Biochemist: The target is a bacterial HicB-like antitoxin domain-containing protein.

Target sequence: MKPLPQKRGPHLNLPVVFSPEPEGGFTVTVPSLPGCVTFGKNLNEAKQMAQEAIELYLEDLAADGESLPANTDAFLSTVAVTLPRPALMHA

Starting nanobody, numbered sequentially: EVQLVESGGGLVQAGESLRLSCAASGSNRRLFLMGWYRQPPGKQREGVAAIFDNGYAKYAESVKGRFAISKANAKNTVYLQMNSLRPEDTAVYYCKVLERPNEYWGQGTQVTVSS

Co-folded model of the target and the binder:
Amino acid sequence: MKPLPQKRGPHLNLPVVFSPEPEGGFTVTVPSLPGCVTFGKNLNEAKQMAQEAIELYLEDLAADGESLPANTDAFLSTVAVTLPRPALMHA
Amino acid sequence: EVQLVESGGGLVQAGESLRLSCAASGSNRRLFLMGWYRQPPGKQREGVAAIFDNGYAKYAESVKGRFAISKANAKNTVYLQMNSLRPEDTAVYYCKVLERPNEYWGQGTQVTVSS
């Protein structure tokens, strides 16, 4: 059980999604924070920008009196799926 | 409630320029993304340009080097400078903003480029 309450920004891990752009760089979205998006020109910068965007988003939640996310065990993973067959063109 | 006011569309000749603007009135929260999408006749809506809260901009490959997105933070206004216009740029252009948790869309402005 976590001790109550922490005075300085405790560590919080949130899952993020990096979407490579065709022209380089990554758009970053945060599945648990709707509307939190950013961009970085390479992966290292995108991680830094994600941290900054998330911190701003959380400040905005707090300023509006909204609940902050709890520390979570949530994670992103992949699952294998079978694609449907492509439709055949019939001339 | 966010309301988007778009302006600047119209009819122009190929090679000319237009400047679109979109003001996001009624916003009380940070706008993490402002941008422009377009829907060409008979086609799906596609992204054109977006600008993030940190000032980075991204562009569709088809407009890179010809279009420039910018914003005026004090006005919550996004601009799209469209230079060297081509007939294939003809579309309804939509402004979009993200004001958490929602996204908001403008009603669209017609841009028509004749050859």
């Amino acid at each position: 059980m976590k001790p109550l309450p922490q005075k300085r920004g405790p560590h919080l891990n949130l899952p993020v999604v990096f979407s490579p752009e065709p022209e380089g760089g990554f758009t970053v979205t945060v599945p648990s924070l709707p509307g939190c998006v950013t961009f970085g020109k390479n992966l290292n910068e995108a991680k830094q920008m994600a941290q900054e965007a998330i911190e701003l988003y959380l400040e905005d939640l707090a300023a509006d009196g909204e609940s902050l996310p709890a520390n979570t065990d949530a994670f992103l993973s992949t699952v294998a799926v079978t694609l449907p067959r492509p439709a055949l063109m019939h001339a | 409630e966010v309301q988007l006011v778009e302006s600047g569309g119209g009819l122009v000749q190929a090679g000319e320029s237009l400047r679109l603007s979109c003001a996001a009135s009624g916003s009380n929260r940070r706008l993490f993304l402002m941008g422009w999408y377009r829907q060409p006749p008979g086609k799906q809506r596609e992204g054109v340009a977006a600008i993030f809260d940190n000032g980075y901009a991204k562009y569709a490959e088809s407009v890179k080097g010809r279009f420039a997105i910018s914003k005026a933070n004090a006005k919550n206004t996004v601009y799209l400078q469209m230079n060297s216009l081509r007939p294939e740029d003809t579309a309804v252009y939509y402004c979009k903003v993200l004001e958490r948790p929602n996204e908001y869309w403008g009603q669209g402005t017609q841009v028509t480029v004749s050859s």

All structures and binding effects discussed here are predicted rather than measured.

What does N28K do?

Structural biologist: It ranks better than the start and becomes the working design. Neither Asn28 nor Lys28, in the binder's CDR1, keeps a stable contact with the target, so contacts don't explain the gain. The added positive charge may suit the acidic binding site from a distance.

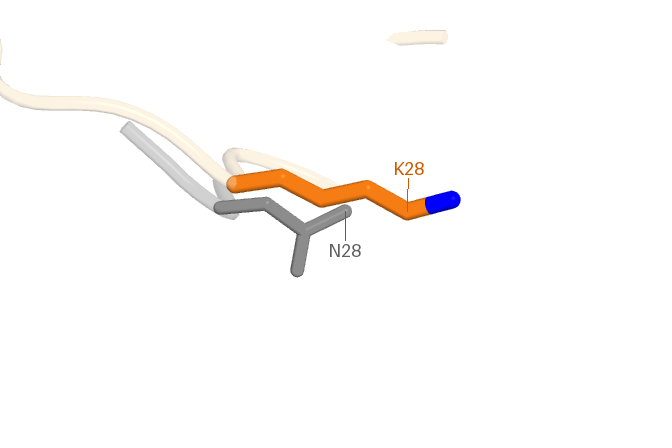
N28K, with the old side chain gray and the new one orange; target residues, blue in close-ups, are too distant to appear here. Each close-up shows one of several predicted models, with close polar atoms joined by dashes; the text follows the consensus of the predictions, so the two can differ.

Biochemist: What about adding D53L/L98S/P101G?

Structural biologist: The trio is predicted to strengthen binding and is carried forward. In CDR3, Ser98 gives up leucine's packing against target Gly35 and Val37, while Gly101 trades proline's packing on target Pro34 for a hydrogen bond between backbones. CDR2 position 53 only grazes target Leu56 either way, but sheds a negative charge. Binder Arg30 gains a salt bridge to target Glu59, although the bridges to target Glu66 disappear. No single mutation can take the credit.

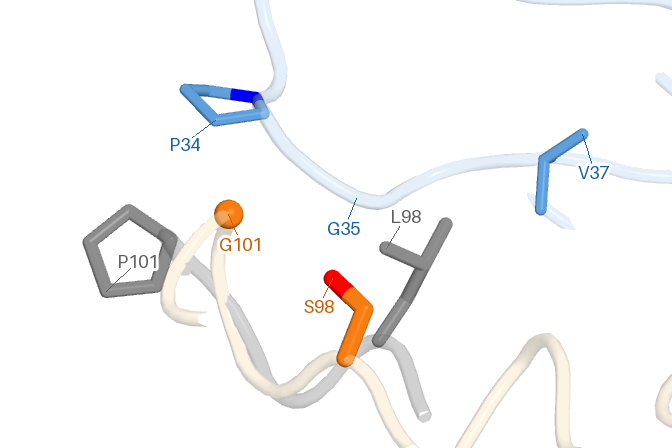
P101G and L98S beside target Pro34, Gly35 and Val37.

Biochemist: How does R29W/F32R/R100M fare?

Structural biologist: It ranks far worse, with no reliable binding pose. In the working design, binder Arg29 in CDR1 and Arg100 in CDR3 both form salt bridges with target Asp64, while CDR1's Phe32 rests against target Ala53, Leu56 and Tyr57. Losing those bridges and putting a charge on a hydrophobic patch could both contribute.

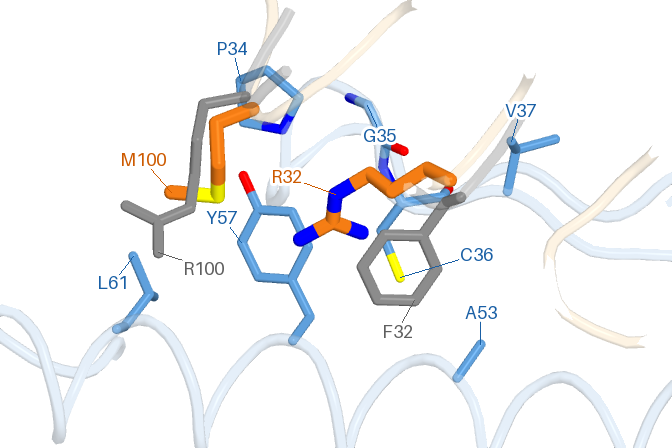
R100M and F32R overlaid on the working design's pose, near target Val37, Ala53, Tyr57 and Leu61.

Biochemist: And L31I/E99F?

Structural biologist: This pair is predicted to be helpful and joins the working design. Neither position, in CDR1 and CDR3 respectively, steadily touches the target before or after. Binder Phe32 gains packing against target Val37, while binder Gly101 loses its backbone hydrogen bond. The contacts offer no direct explanation, though altered loop shape or the removal of another negative charge might matter.

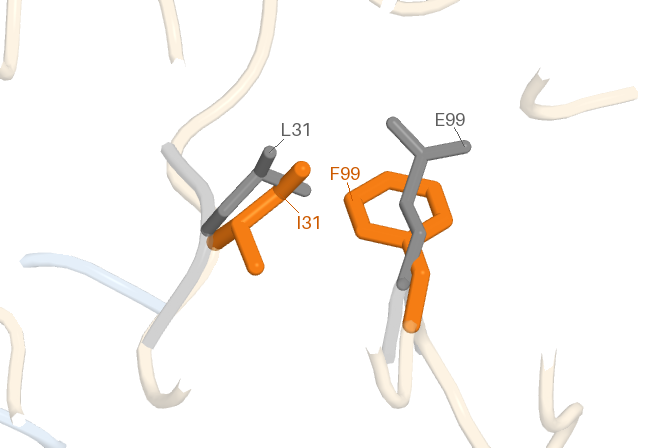
L31I and E99F, with no target residue near enough to draw.

Biochemist: What happens with F52Y?

Structural biologist: It ranks about the same, so the working design keeps Phe52. Either ring at this CDR2 position lies against the target's strand residues Thr27, Val37, Thr38 and Phe39. The tyrosine adds a hydrogen bond to target Thr27, which may only repay the cost of taking its hydroxyl out of water.

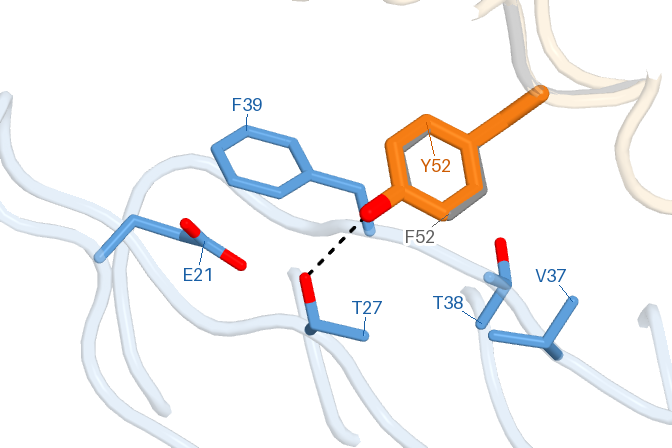
F52Y with target Thr27, Val37, Thr38 and Phe39.

Biochemist: Suppose the mutations are F52N/R100K.

Structural biologist: They are predicted to weaken binding greatly. Binder Asn52 hydrogen-bonds to target Thr38 and the Phe39 backbone, but loses the ring's packing on Thr27 and Val37. Binder Arg100 lies against target Tyr57 and Leu61, bonds to the Asp60 backbone and pairs with Asp64, and lysine keeps none of this. Charge alone seems insufficient there, though either mutation could drive the loss.

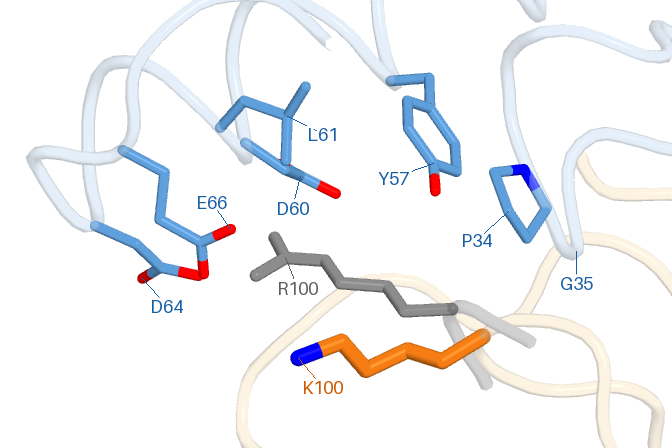
R100K with target Tyr57, Asp60, Leu61 and Asp64.

Biochemist: Where does R30T/L33R/Y56H land?

Structural biologist: It ranks worse. In CDR1, Thr30 hydrogen-bonds to target Asp60 but lacks arginine's salt bridges to Glu59 and Asp60. Binder Arg33 touches target Val37 as leucine does, now bringing a charge to a nonpolar contact. In CDR2, His56 stays against target Phe39 but loses tyrosine's hydrogen bond to Glu45. Any of these may contribute.

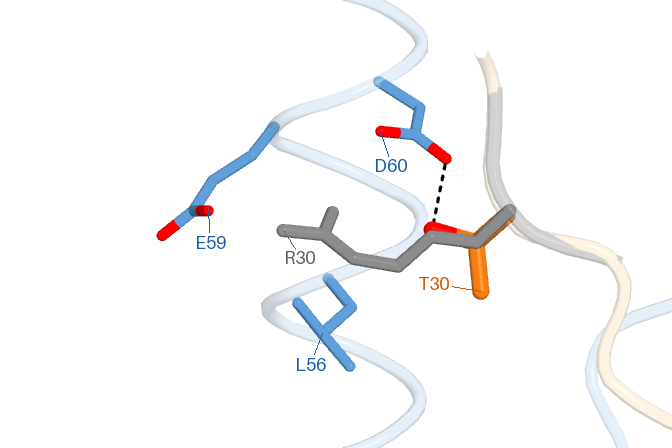
R30T beside target Leu56, Glu59 and Asp60.

Biochemist: What does F32S do on its own?

Structural biologist: It is predicted to be very harmful, and no dependable pose emerges. Binder Phe32 spans target Val37 on a strand and Ala53, Leu56 and Tyr57 on a helix. A small, polar serine probably cannot cover that surface, which points to the ring as a hydrophobic anchor.

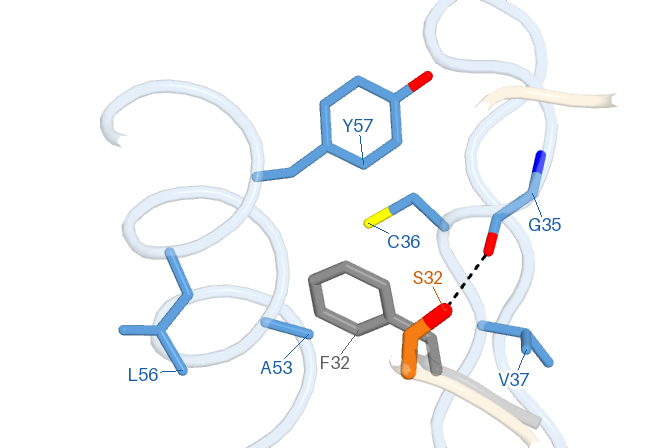
F32S with target Val37, Ala53, Leu56 and Tyr57.

Biochemist: And F32Y/K58T?

Structural biologist: That variant ranks worse. Binder Tyr32 hydrogen-bonds to the backbone of target Ala53 and Tyr57 and touches Cys36, but leaves Val37 and Leu56. Binder Arg100 also loses its packing. In CDR2, Thr58 lacks lysine's salt bridge to target Glu21. The new hydrogen bonds apparently don't offset these combined losses.

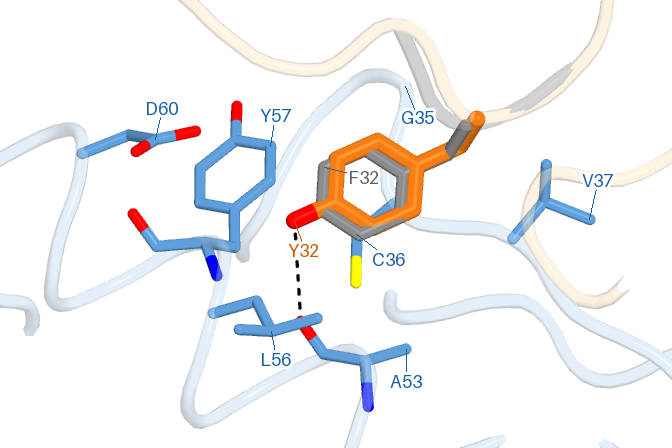
F32Y among target Cys36, Val37, Ala53, Leu56 and Tyr57.

Biochemist: How about R30M?

Structural biologist: It is predicted to weaken binding sharply. Binder Met30 still lies against target Leu56, but the salt bridges to Glu59 and Asp60 vanish, along with this position's hydrogen bonds. Neighboring binder Arg29 also loses its hold on target Asp60 and Ala63. As a lone mutation, it suggests that this acidic helix needs arginine's charge and hydrogen bonding as well as its length.

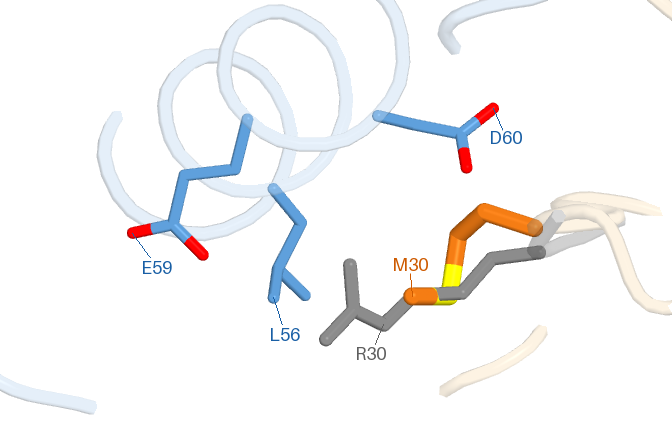
R30M facing target Leu56, Glu59 and Asp60.

Biochemist: What comes of R29Q/R30Q?

Structural biologist: The pair ranks worse. Binder Gln29 makes a hydrogen bond to target Asp64 in place of a salt bridge, and binder Gln30 retains only its backbone's hydrogen bond to target Asp60. Neutral polar groups seem an incomplete substitute for charged ones here.

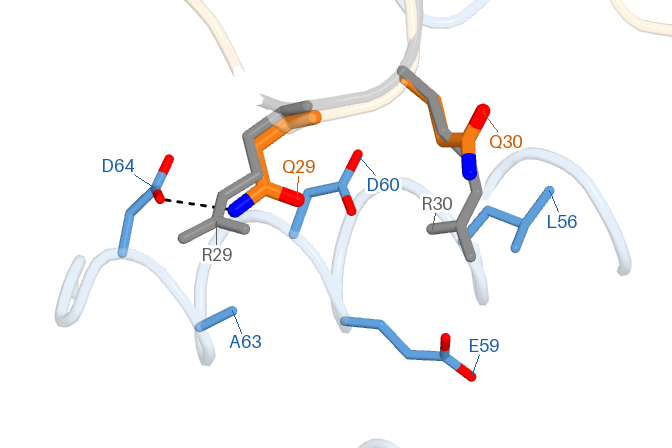
R29Q and R30Q with target Glu59, Asp60, Ala63 and Asp64.

Biochemist: What is the effect of G101A?

Structural biologist: It is predicted to be harmless but no improvement, so Gly101 stays. Alanine settles against target Pro34, which glycine only brushes. Binder Arg100 gains a backbone hydrogen bond with target Gly35 but loses packing on Tyr57, so the changes may cancel.

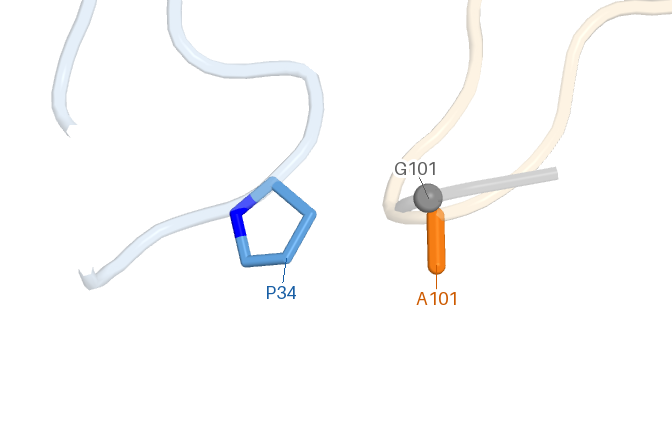
G101A next to target Pro34.

Biochemist: And R29T/L33W/R100L?

Structural biologist: This variant ranks far worse. Binder Thr29 and Leu100 each forfeit a salt bridge to target Asp64, and the leucine hardly reaches target Tyr57 and Leu61. Binder Trp33, despite its bulk, still contacts only target Val37. Binder Tyr56 also lets go of target Glu45. The missing arginines are a plausible cause, though their effect isn't isolated.

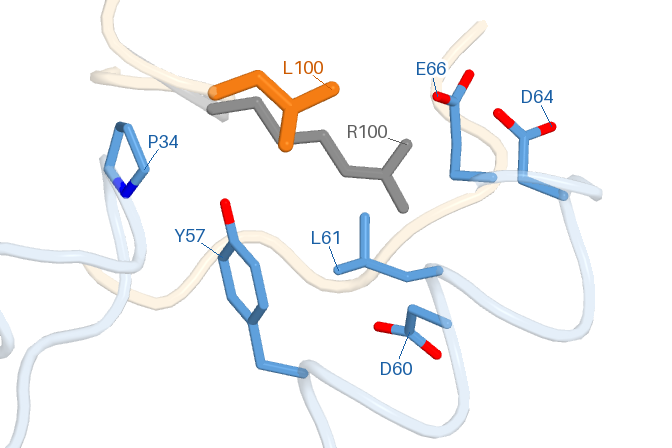
R100L near target Tyr57, Asp60, Leu61 and Asp64.

Biochemist: How does L33M/N54D/Y56F compare?

Structural biologist: The combination is predicted to be very harmful. Binder Met33 keeps the contact with target Val37. In CDR2, Asp54 still touches target Met49 but loses asparagine's hydrogen bonds to target Thr38 and the Phe39 backbone. Binder Phe56 has no hydroxyl to offer target Glu45. Removing hydrogen-bond donors while adding negative charge probably suits this acidic surface poorly.

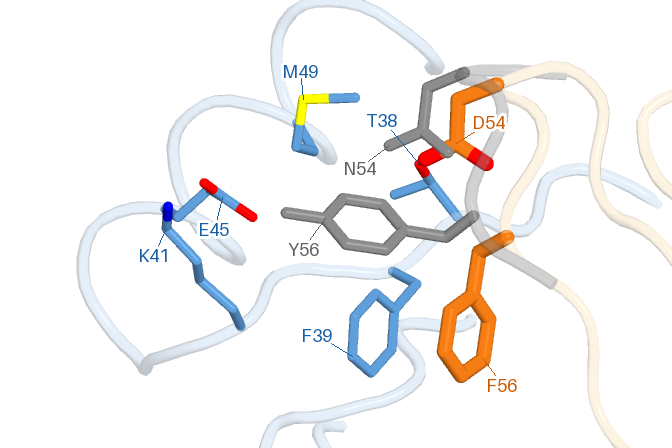
N54D and Y56F with target Thr38, Phe39, Glu45 and Met49.

Biochemist: What about R29W/F52W?

Structural biologist: It ranks worse. Binder Trp29 keeps arginine's packing partners but trades the salt bridge with target Asp64 for a hydrogen bond, and drops the bond to the Ala63 backbone. Binder Trp52 covers the same target residues as phenylalanine. The contacts therefore point toward position 29, although the larger ring at 52 may carry its own cost.

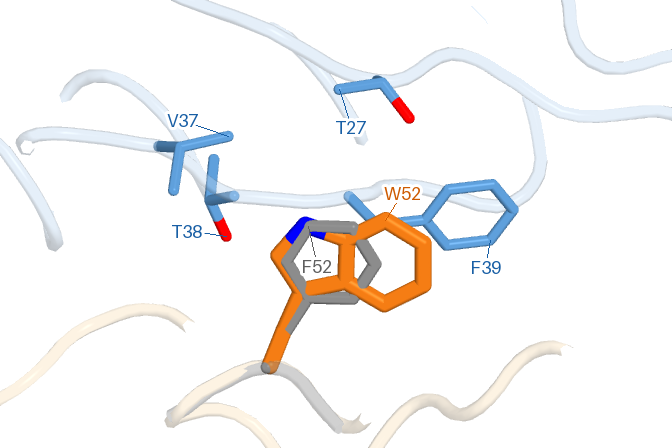
F52W against target Thr27, Val37, Thr38 and Phe39.

Biochemist: How does G101S do?

Structural biologist: Predicted binding is essentially unchanged, and the working design keeps glycine. Binder Ser101 only skims target Pro34. Elsewhere, binder Lys64 gains packing on target Glu23 while binder Arg100 loses it on target Tyr57. Together with the alanine variant, this suggests that position 101 tolerates small residues.

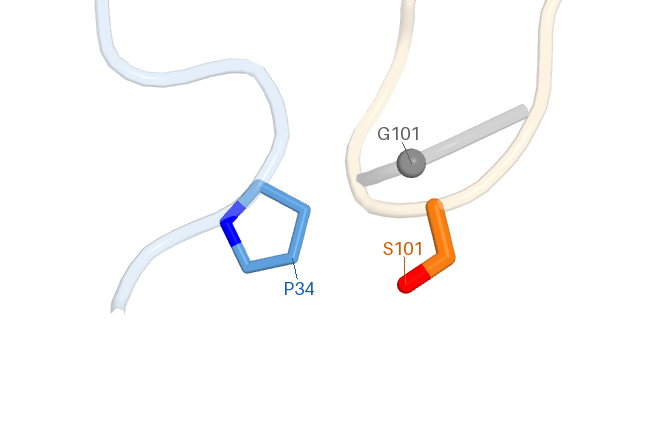
G101S beside target Pro34.

Biochemist: What happens with F32W/F52Q?

Structural biologist: They are predicted to weaken binding. Binder Trp32 holds the target helix but no longer reaches Val37. Binder Gln52 loses packing on target Thr27 and Phe39, and bonds to the Phe39 backbone while binder Asn54 loses that bond. Binder Leu33 also leaves target Val37, so poorer coverage of the strands is a likely explanation.

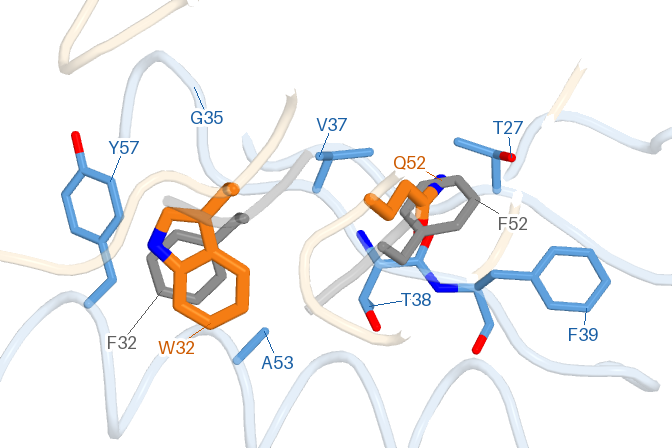
F32W and F52Q with target Thr27, Val37, Phe39, Ala53 and Tyr57.

Biochemist: And F52W/N54T?

Structural biologist: That pair ranks worse. Binder Thr54 just brushes target Thr38, losing asparagine's hydrogen bonds and its packing on Met49. Binder Trp52 misses target Phe39, and binder Tyr56 loses target Glu45. These CDR2 residues seem to depend on one another for their fit.

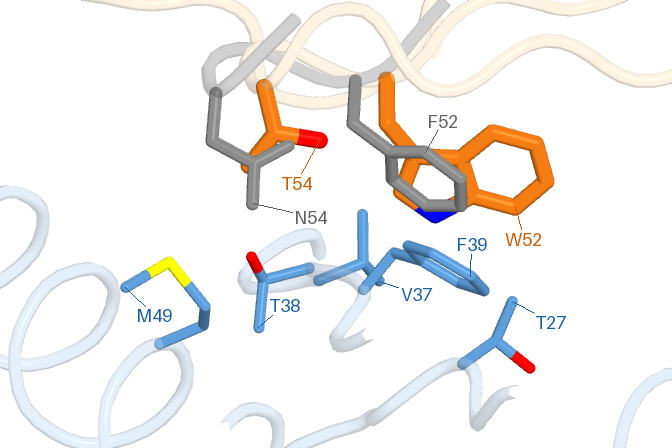
F52W and N54T near target Thr27, Thr38, Phe39 and Met49.

Biochemist: Which design comes out best overall?

Structural biologist: The one carrying N28K/L31I/D53L/L98S/E99F/P101G. It ranks far better than the start and has a confidently predicted interface, with its mutations all lying outside the main contacts.

Its sequence: EVQLVESGGGLVQAGESLRLSCAASGSKRRIFLMGWYRQPPGKQREGVAAIFLNGYAKYAESVKGRFAISKANAKNTVYLQMNSLRPEDTAVYYCKVSFRGNEYWGQGTQVTVSS

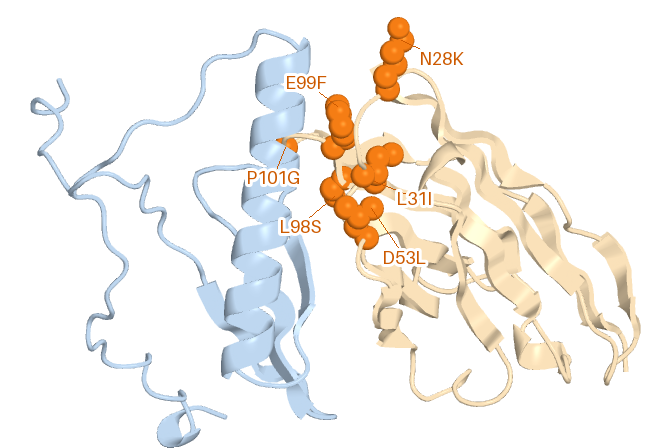
The whole final complex, with the target pale blue, the binder pale orange and side chains that differ from the start as orange spheres.

Biochemist: So what does this target want from a binder?

Structural biologist: The predictions favor arginines at binder positions 29, 30 and 100, facing target Glu59, Asp60 and Asp64, and phenylalanine at 32 on the adjoining hydrophobic patch. The case is clearest for Arg30 and Phe32, where single mutations rank far worse. In CDR2, they favor phenylalanine or tyrosine at 52 against the target's strands, with Asn54 and Tyr56 supplying hydrogen bonds. Binder Leu33 on target Val37 and binder Lys58 on target Glu21 look supportive, though they change only in combinations.

Away from those contacts, the favored variants make the binder less negative, and glycine, alanine or serine serves at 101. The predictions argue against neutralizing the arginines, replacing the rings with polar side chains or removing CDR2's hydrogen-bond donors, and no variant that adds a tryptophan comes out ahead.